Interviewer: The target is a META domain-containing protein from Rhodobacterales: MRLFPLVLIAALAGCVGGKGMSGYDANTVFRLIGLDSAPFTARATIQFAEDGRVTGQAPCNSYFAAQTAPYPAFNVENIGATRMACPDLAAETQFFTALQSMSRSEVLGDTLILRNDAGREMVFKAGD

The starting minibinder is: QEEYEFDEEDIEELAKVFGDPSIARIFEDILALVKEGLADEFEIIKKKGGRTITYTYEVQKLSENRYKLKILEVR

In silico complex, binder last:
């Protein structure tokens, strides 16, 4: 029984690495539920498409970005967005600023966690 | 100086206006909205070295494959 877990873990790790399973499911939309130690109640989402495309809804605007680092690194430096004004623009600025500061990504089932070296953290949950 | 005409296939040249070729992927998505008439004003928020530069711009479709970008503000 002691020999089985180590061999199986190594084999499974080897099988996961090749097809849209590089840490992200392209069909999954993650909604931000927490920013650092506070709930995030405005609508903010992230979706990872193939070829490093990142898309989503910010509290006021649609946005588009490029992820330039491979999982589990994270790097979004440039964000393109529409220009709608709405009451949640302050929350939208917080979302974009936090997103652009993140350097690490961890996907655990339906949870996506982004972190940086300054101790900032964004917690997302998958939704339908 | 603050207006640029371009064909759709020259998006990588347009991304050089913003100093980063990775922005070309963002422009692919922006042009989809312009083609459908869903939006015509946009921002690009660039972060480099702890600093942020925000470009506000307008994109107009001129003909089937030709567009004009006008930079409205840089801050």
């Amino acid at each position: 029984m002691r020999l089985f877990p180590l061999v199986l873990i190594a084999a499974l790790a080897g099988c996961v690495g090749g097809k849209g399973m590089s840490g992200y499911d392209a069909n999954t939309v993650f909604r931000l539920i927490g920013l650092d130690s506070a709930p995030f109640t405005a609508r903010a989402t992230i979706q990872f498409a193939e070829d490093g495309r990142v898309t989503g809804q910010a509290p006021c605007n649609s946005y588009f970005a490029a992820q330039t680092a491979p999982y589990p690194a994270f790097n979004v430096e440039n964000i393109g967005a529409t220009r709608m004004a709405c009451p949640d623009l302050a929350a939208e600025t917080q979302f974009f600023t936090a997103l652009q500061s993140m350097s690490r990504s961890e996907v655990l089932g339906d949870t996506l966690i982004l972190r940086n070296d300054a101790g900032r953290e964004m917690v997302f949950k998958a939704g339908d | 100086q603050e207006e640029y005409e371009f064909d759709e296939e020259d998006i990588e040249e347009l991304a050089k206006v913003f100093g980063d070729p990775s922005i070309a992927r963002i422009f692919e998505d922006i042009l989809a909205l312009v083609k459908e008439g869903l939006a015509d004003e946009f921002e690009i928020i660039k972060k480099k070295g702890g600093r942020t530069i925000t470009y506000t711009y307008e994109v107009q479709k001129l003909s089937e494959n030709r567009y004009k970008l006008k930079i409205l503000e840089v801050r």

Designer: Every structure and every shift in binding discussed here comes from computation, not measurement.

Interviewer: The first round changes the binder at E43V, K48A and T56D. What happens?

Designer: It ranks better and becomes the parent. On the binder's second strand, V43 gives up the glutamate's salt bridge to target R83, keeps its backbone hydrogen bond to target A81, and now nestles against that alanine. D56, on the third strand, supplies a new bridge to R83, while position 48 stays off the interface. Nonpolar contact with the charge pairing relocated may explain the gain, though no change is isolated.

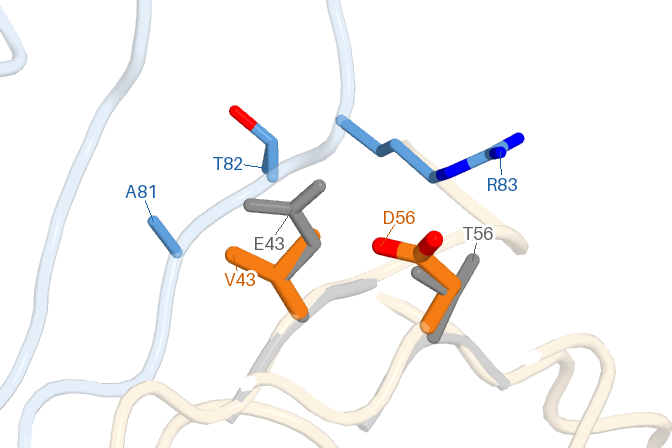
E43V and T56D beside target A81, T82 and R83, with old side chains gray, new ones orange and target residues blue. Dashes in these pictures mark polar contacts in a single prediction; only those that persist from model to model count as bonds in the text.

Interviewer: What about S22A and D29E, in the second helix?

Designer: The ranking hardly moves, so the parent stays. A22 loses serine's hydrogen bond to target N78, which seems dispensable. E29, like the aspartate, pairs with target R53 and rests against F64.

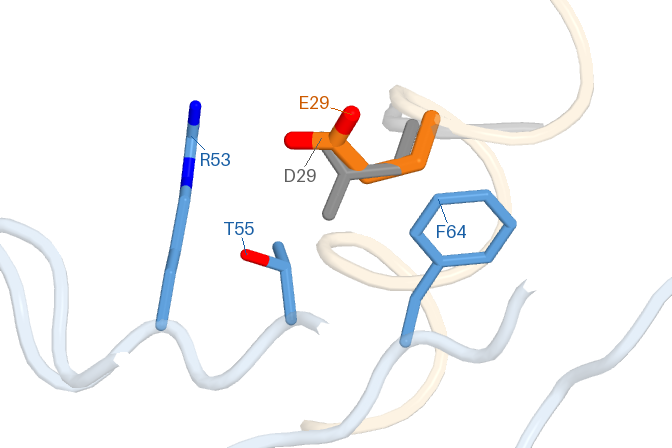
D29E near target R53, T55 and F64.

Interviewer: Next come L33R, E41R and F42M.

Designer: Predicted affinity is far lower. E41 had a salt bridge and a backbone hydrogen bond with target R83; R41 loses both and sets positive charge against positive, a likely cause. R33 adds a hydrogen bond to target S62, and M42 retains phenylalanine's contacts with target A81 and T82.

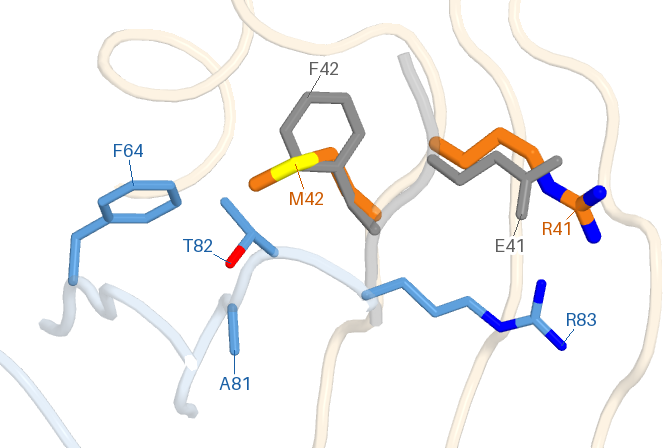
E41R and F42M with target F64, A81, T82 and R83.

Interviewer: And E28D with F42I?

Designer: They rank level with the parent and are not kept. Position 28 has no lasting target contact. I42 only grazes the target where phenylalanine lay against its A81 and T82, so the aromatic ring appears optional.

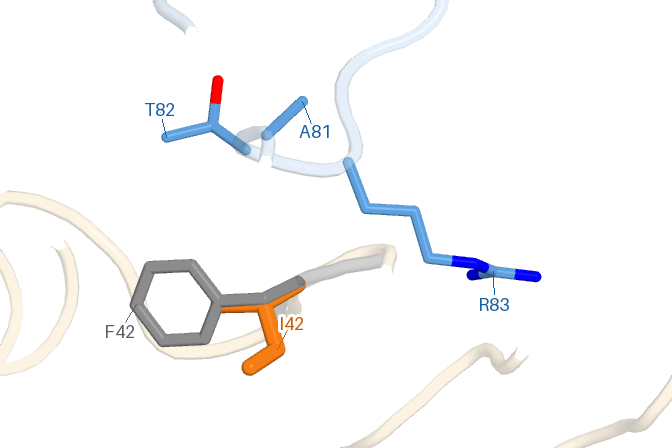
F42I beside target A81, T82 and R83.

Interviewer: How do R25K, F42R and V43I fare?

Designer: Far worse in rank, and the binder cannot be placed reliably. In the parent, R25 hydrogen-bonds to the backbone of target D51, while F42 and V43 lie along target A81 to R83. An arginine near R83 could be repelled, but that is conjecture.

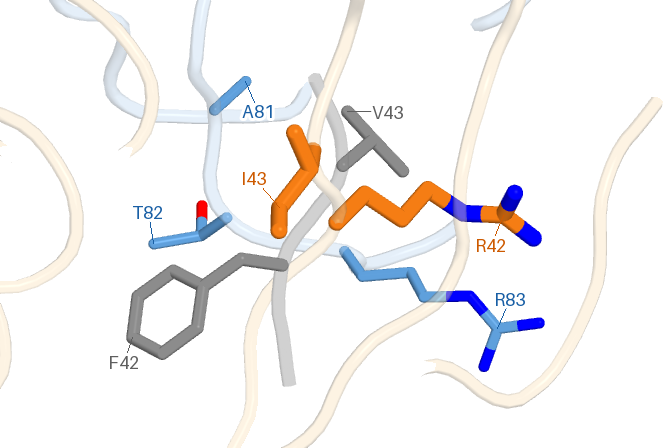
V43I and F42R laid onto the parent's pose, by target A81, T82 and R83.

Interviewer: What do I26L and I30L do?

Designer: This design is predicted to bind better and takes over as parent. L26 keeps isoleucine's contacts with target F64, A65, N78 and I79. Position 30, which touched only F64, now reaches target G80 and A81 too. Leucine branches farther from the backbone, perhaps fitting this surface more closely. The gain comes although binder R25 lets go of target D51.

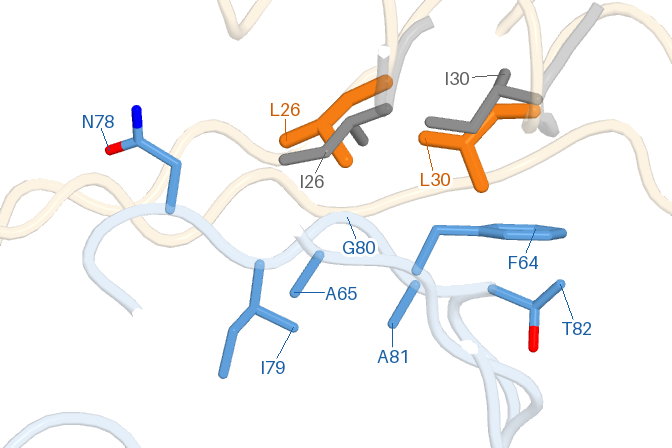
I26L and I30L against target F64, A65 and N78 through T82.

Interviewer: Then D20N, L30I and E58K?

Designer: The design ranks worse. N20, in a binder loop, loses aspartate's hydrogen bond to target N78, and I30 retreats from target G80 and A81. Either could matter; position 58 makes no regular target contact.

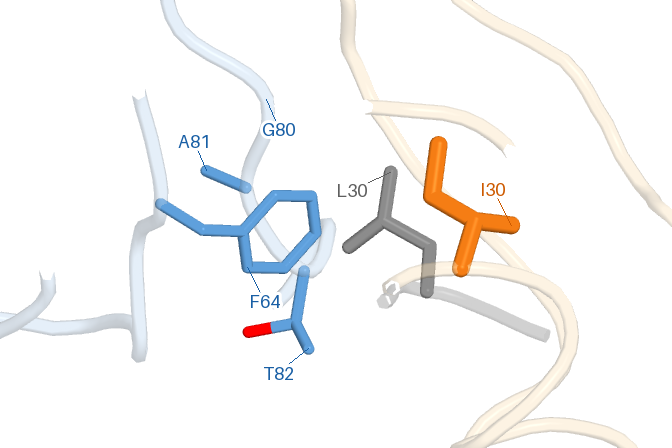
L30I with target F64, G80, A81 and T82.

Interviewer: What about F27L alone?

Designer: Predicted affinity is higher, making this the new parent. Neither side chain at this second-helix position holds onto the target, and binder F42 and V43 actually lose side-chain contact with target A81. The contacts don't explain the gain; altered packing inside the binder is one possibility.

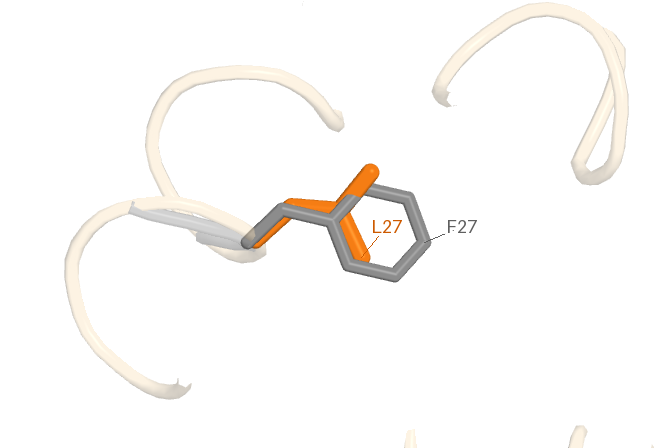
F27L, with no target residue close enough to draw.

Interviewer: Now D20N with D29E.

Designer: That pair is predicted to bind worse. E29 preserves the salt bridge to target R53, but both N20 and the unchanged binder S22 lose their hydrogen bonds to target N78. Since D29E was tolerated alongside S22A, suspicion falls on D20N.

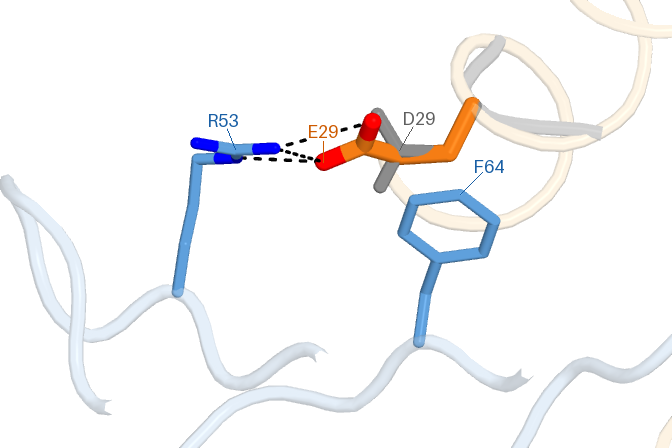
D29E beside target R53 and F64.

Interviewer: Does E73D matter?

Designer: The ranking is essentially unchanged, and the parent stands. This fourth-strand position stays acidic and engages the target in neither form.

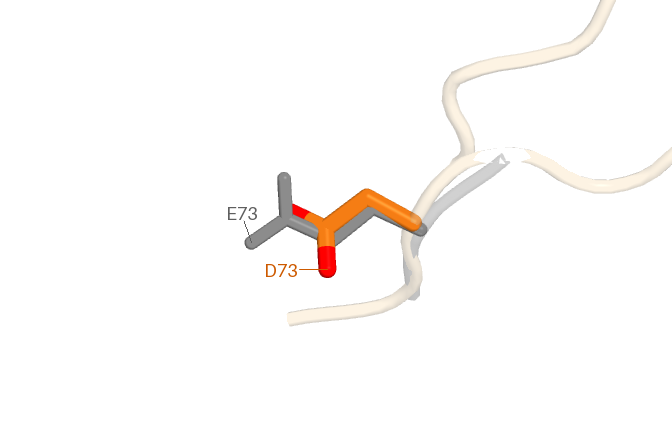
E73D, with no target residue in drawing range.

Interviewer: And S63G?

Designer: Predicted affinity holds steady, so it is not adopted. Neither serine nor glycine here on the third strand makes lasting contact with the target.

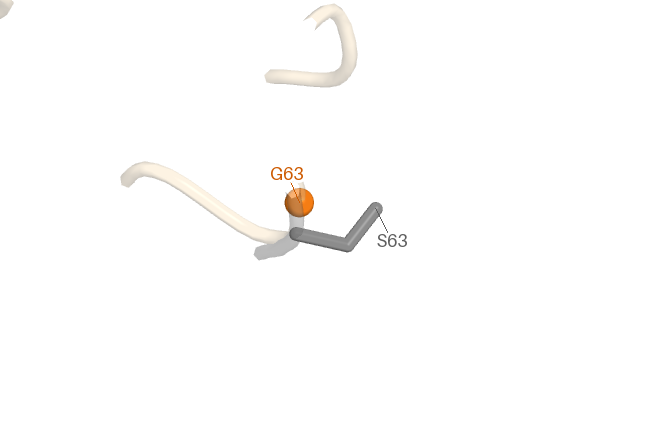
S63G, with no target residue near enough to show.

Interviewer: What does L30I do by itself?

Designer: It ranks worse. Leucine covered target F64, G80 and A81, whereas isoleucine keeps no dependable contact. Binder L33 and V43 pick up contacts with F64 and A81 respectively, evidently without compensating. These side chains are isomers, so shape seems to matter beyond hydrophobicity.

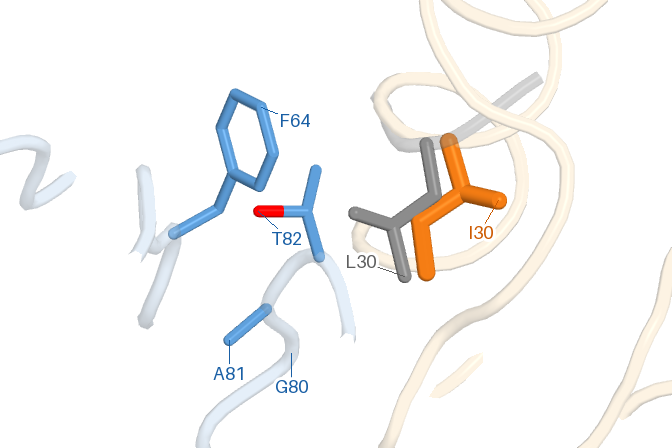
L30I facing target F64, G80, A81 and T82.

Interviewer: Take L14A, D20N and D29E together.

Designer: Predicted affinity is lower. Again binder positions 20 and 22 lose their hydrogen bonds to target N78, while E29 holds target R53. Position 14, in the first helix, is off the interface, so any effect there would be indirect.

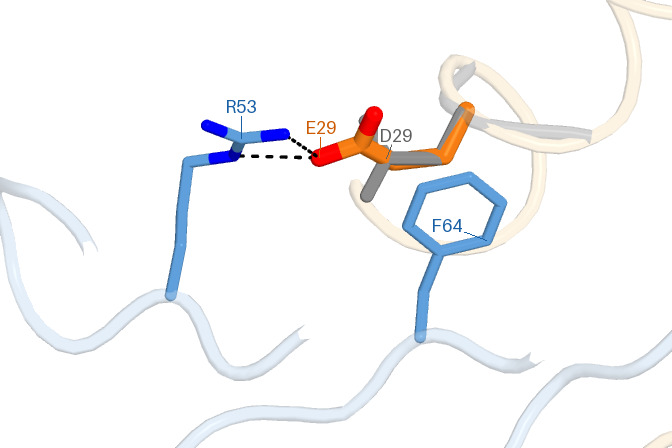
D29E with target R53 and F64.

Interviewer: How do S22A and D29E behave on the current parent?

Designer: They rank about the same, and the parent remains. A22 gives up its hydrogen bond to target N78, and E29 maintains the bridge to target R53. With D20 intact, losing serine's bond appears affordable.

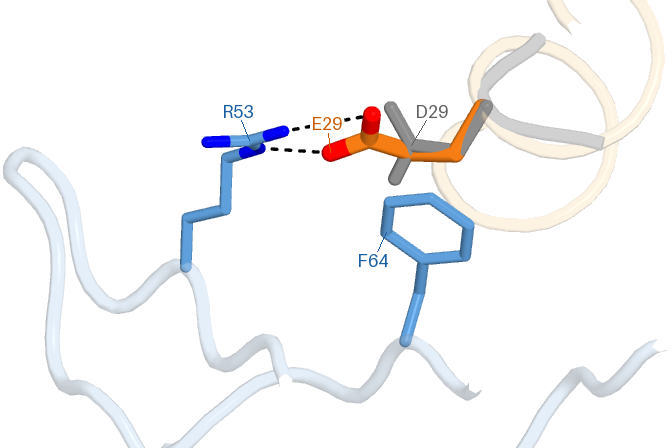
D29E next to target R53 and F64.

Interviewer: What comes of F42E and I45M?

Designer: The design ranks far worse, with no trustworthy binding arrangement. In the parent, F42 touches target T82, and I45 contacts target F96 while its backbone bonds to target I79 and Q100. A charge at 42 or a more flexible side chain at 45 might unsettle this strand pairing; the two cannot be separated.

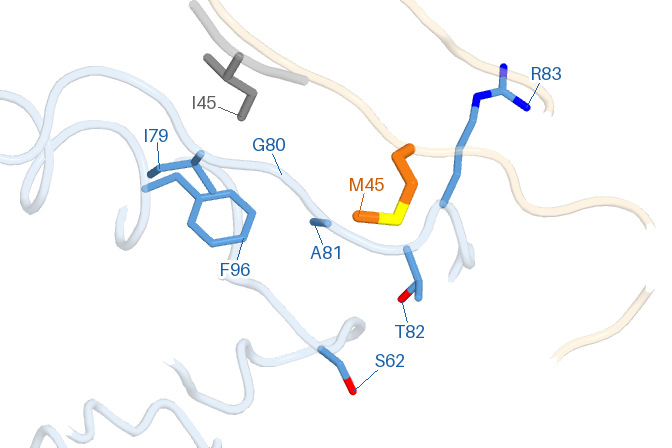
I45M laid onto the parent's pose, near target S62, I79 through R83, and F96.

Interviewer: And I23L with L30R?

Designer: It is predicted to bind far worse. L23 still leans on target N78, but R30 merely skims target F64, G80 and A81, where leucine sat snugly. Binder S22 also loses its bond to N78, and L26 leaves target A65. A charged side chain probably suits this nonpolar patch poorly.

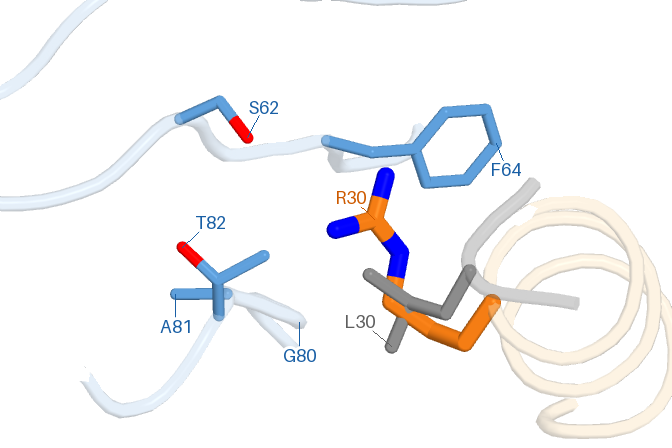
L30R near target S62, F64, G80, A81 and T82.

Interviewer: What about L26K and V43I?

Designer: Predicted affinity is much lower. K26 keeps target A65 and N78 but loses leucine's contacts with F64, I79 and G80. I43 preserves the backbone bond to target A81, so the likelier problem is lysine's charge in a largely hydrophobic site.

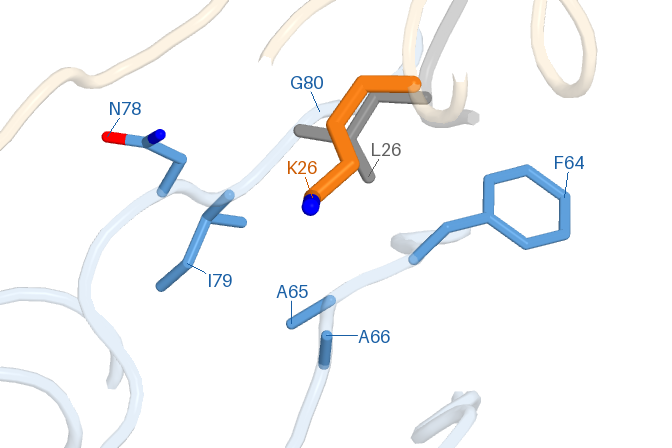
L26K among target F64, A65, A66, N78, I79 and G80.

Interviewer: And D20N, D29E and I53T?

Designer: They rank worse. N20 again fails to hydrogen-bond with target N78, E29 keeps its bridge to target R53, and binder position 53 sits outside the interface. Every design carrying D20N falls behind, perhaps because charged aspartate is the stronger hydrogen-bond acceptor, though that change never appears alone.

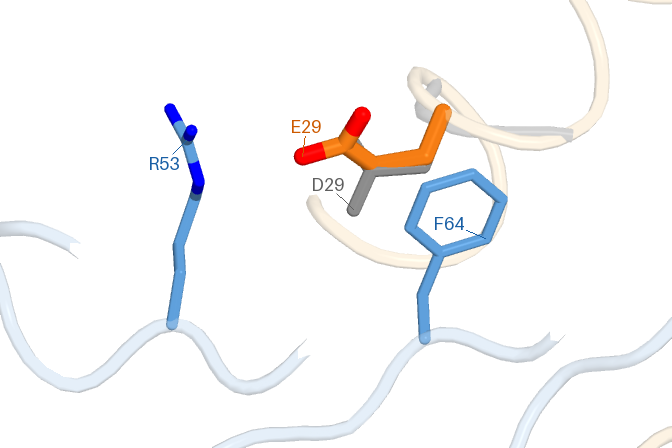
D29E alongside target R53 and F64.

Interviewer: Which design comes out best overall?

Designer: The one carrying I26L, F27L, I30L, E43V, K48A and T56D. It ranks far better than the start, with a confidently modelled interface: QEEYEFDEEDIEELAKVFGDPSIARLLEDLLALVKEGLADEFVIIKKAGGRTITYDYEVQKLSENRYKLKILEVR

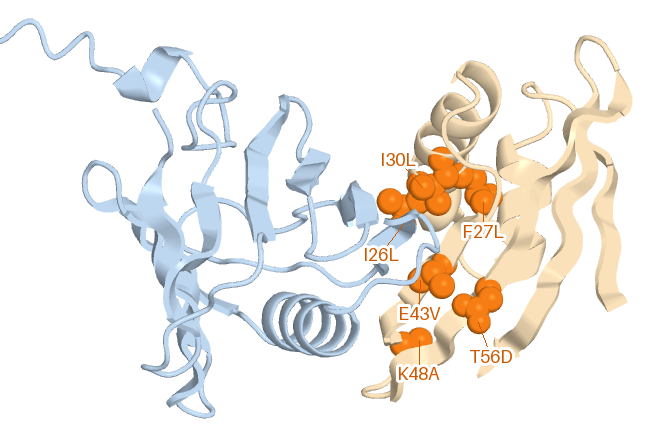
The final complex, with the target pale blue, the binder pale orange and side chains that differ from the start as orange spheres.

Interviewer: So what does this target want from a binder?

Designer: The predictions favor a strand and a helix working together. Binder positions 41, 43, 45 and 47 pair backbone to backbone with the target from R83 to E77, with valine at 43 and I45 against target F96. On the helix, leucines at 26 and 30 cover the patch around target F64 and G80; leucine is also preferred at 27, without direct contact.

Around that core, they favor acidic side chains: E41 and D56 for target R83, aspartate or glutamate at 29 for target R53, and probably D20 for target N78. They disfavor isoleucine at 30 and, judging from combined changes, asparagine at 20, positive charge at 26, 30 or 41, and either charge at 42.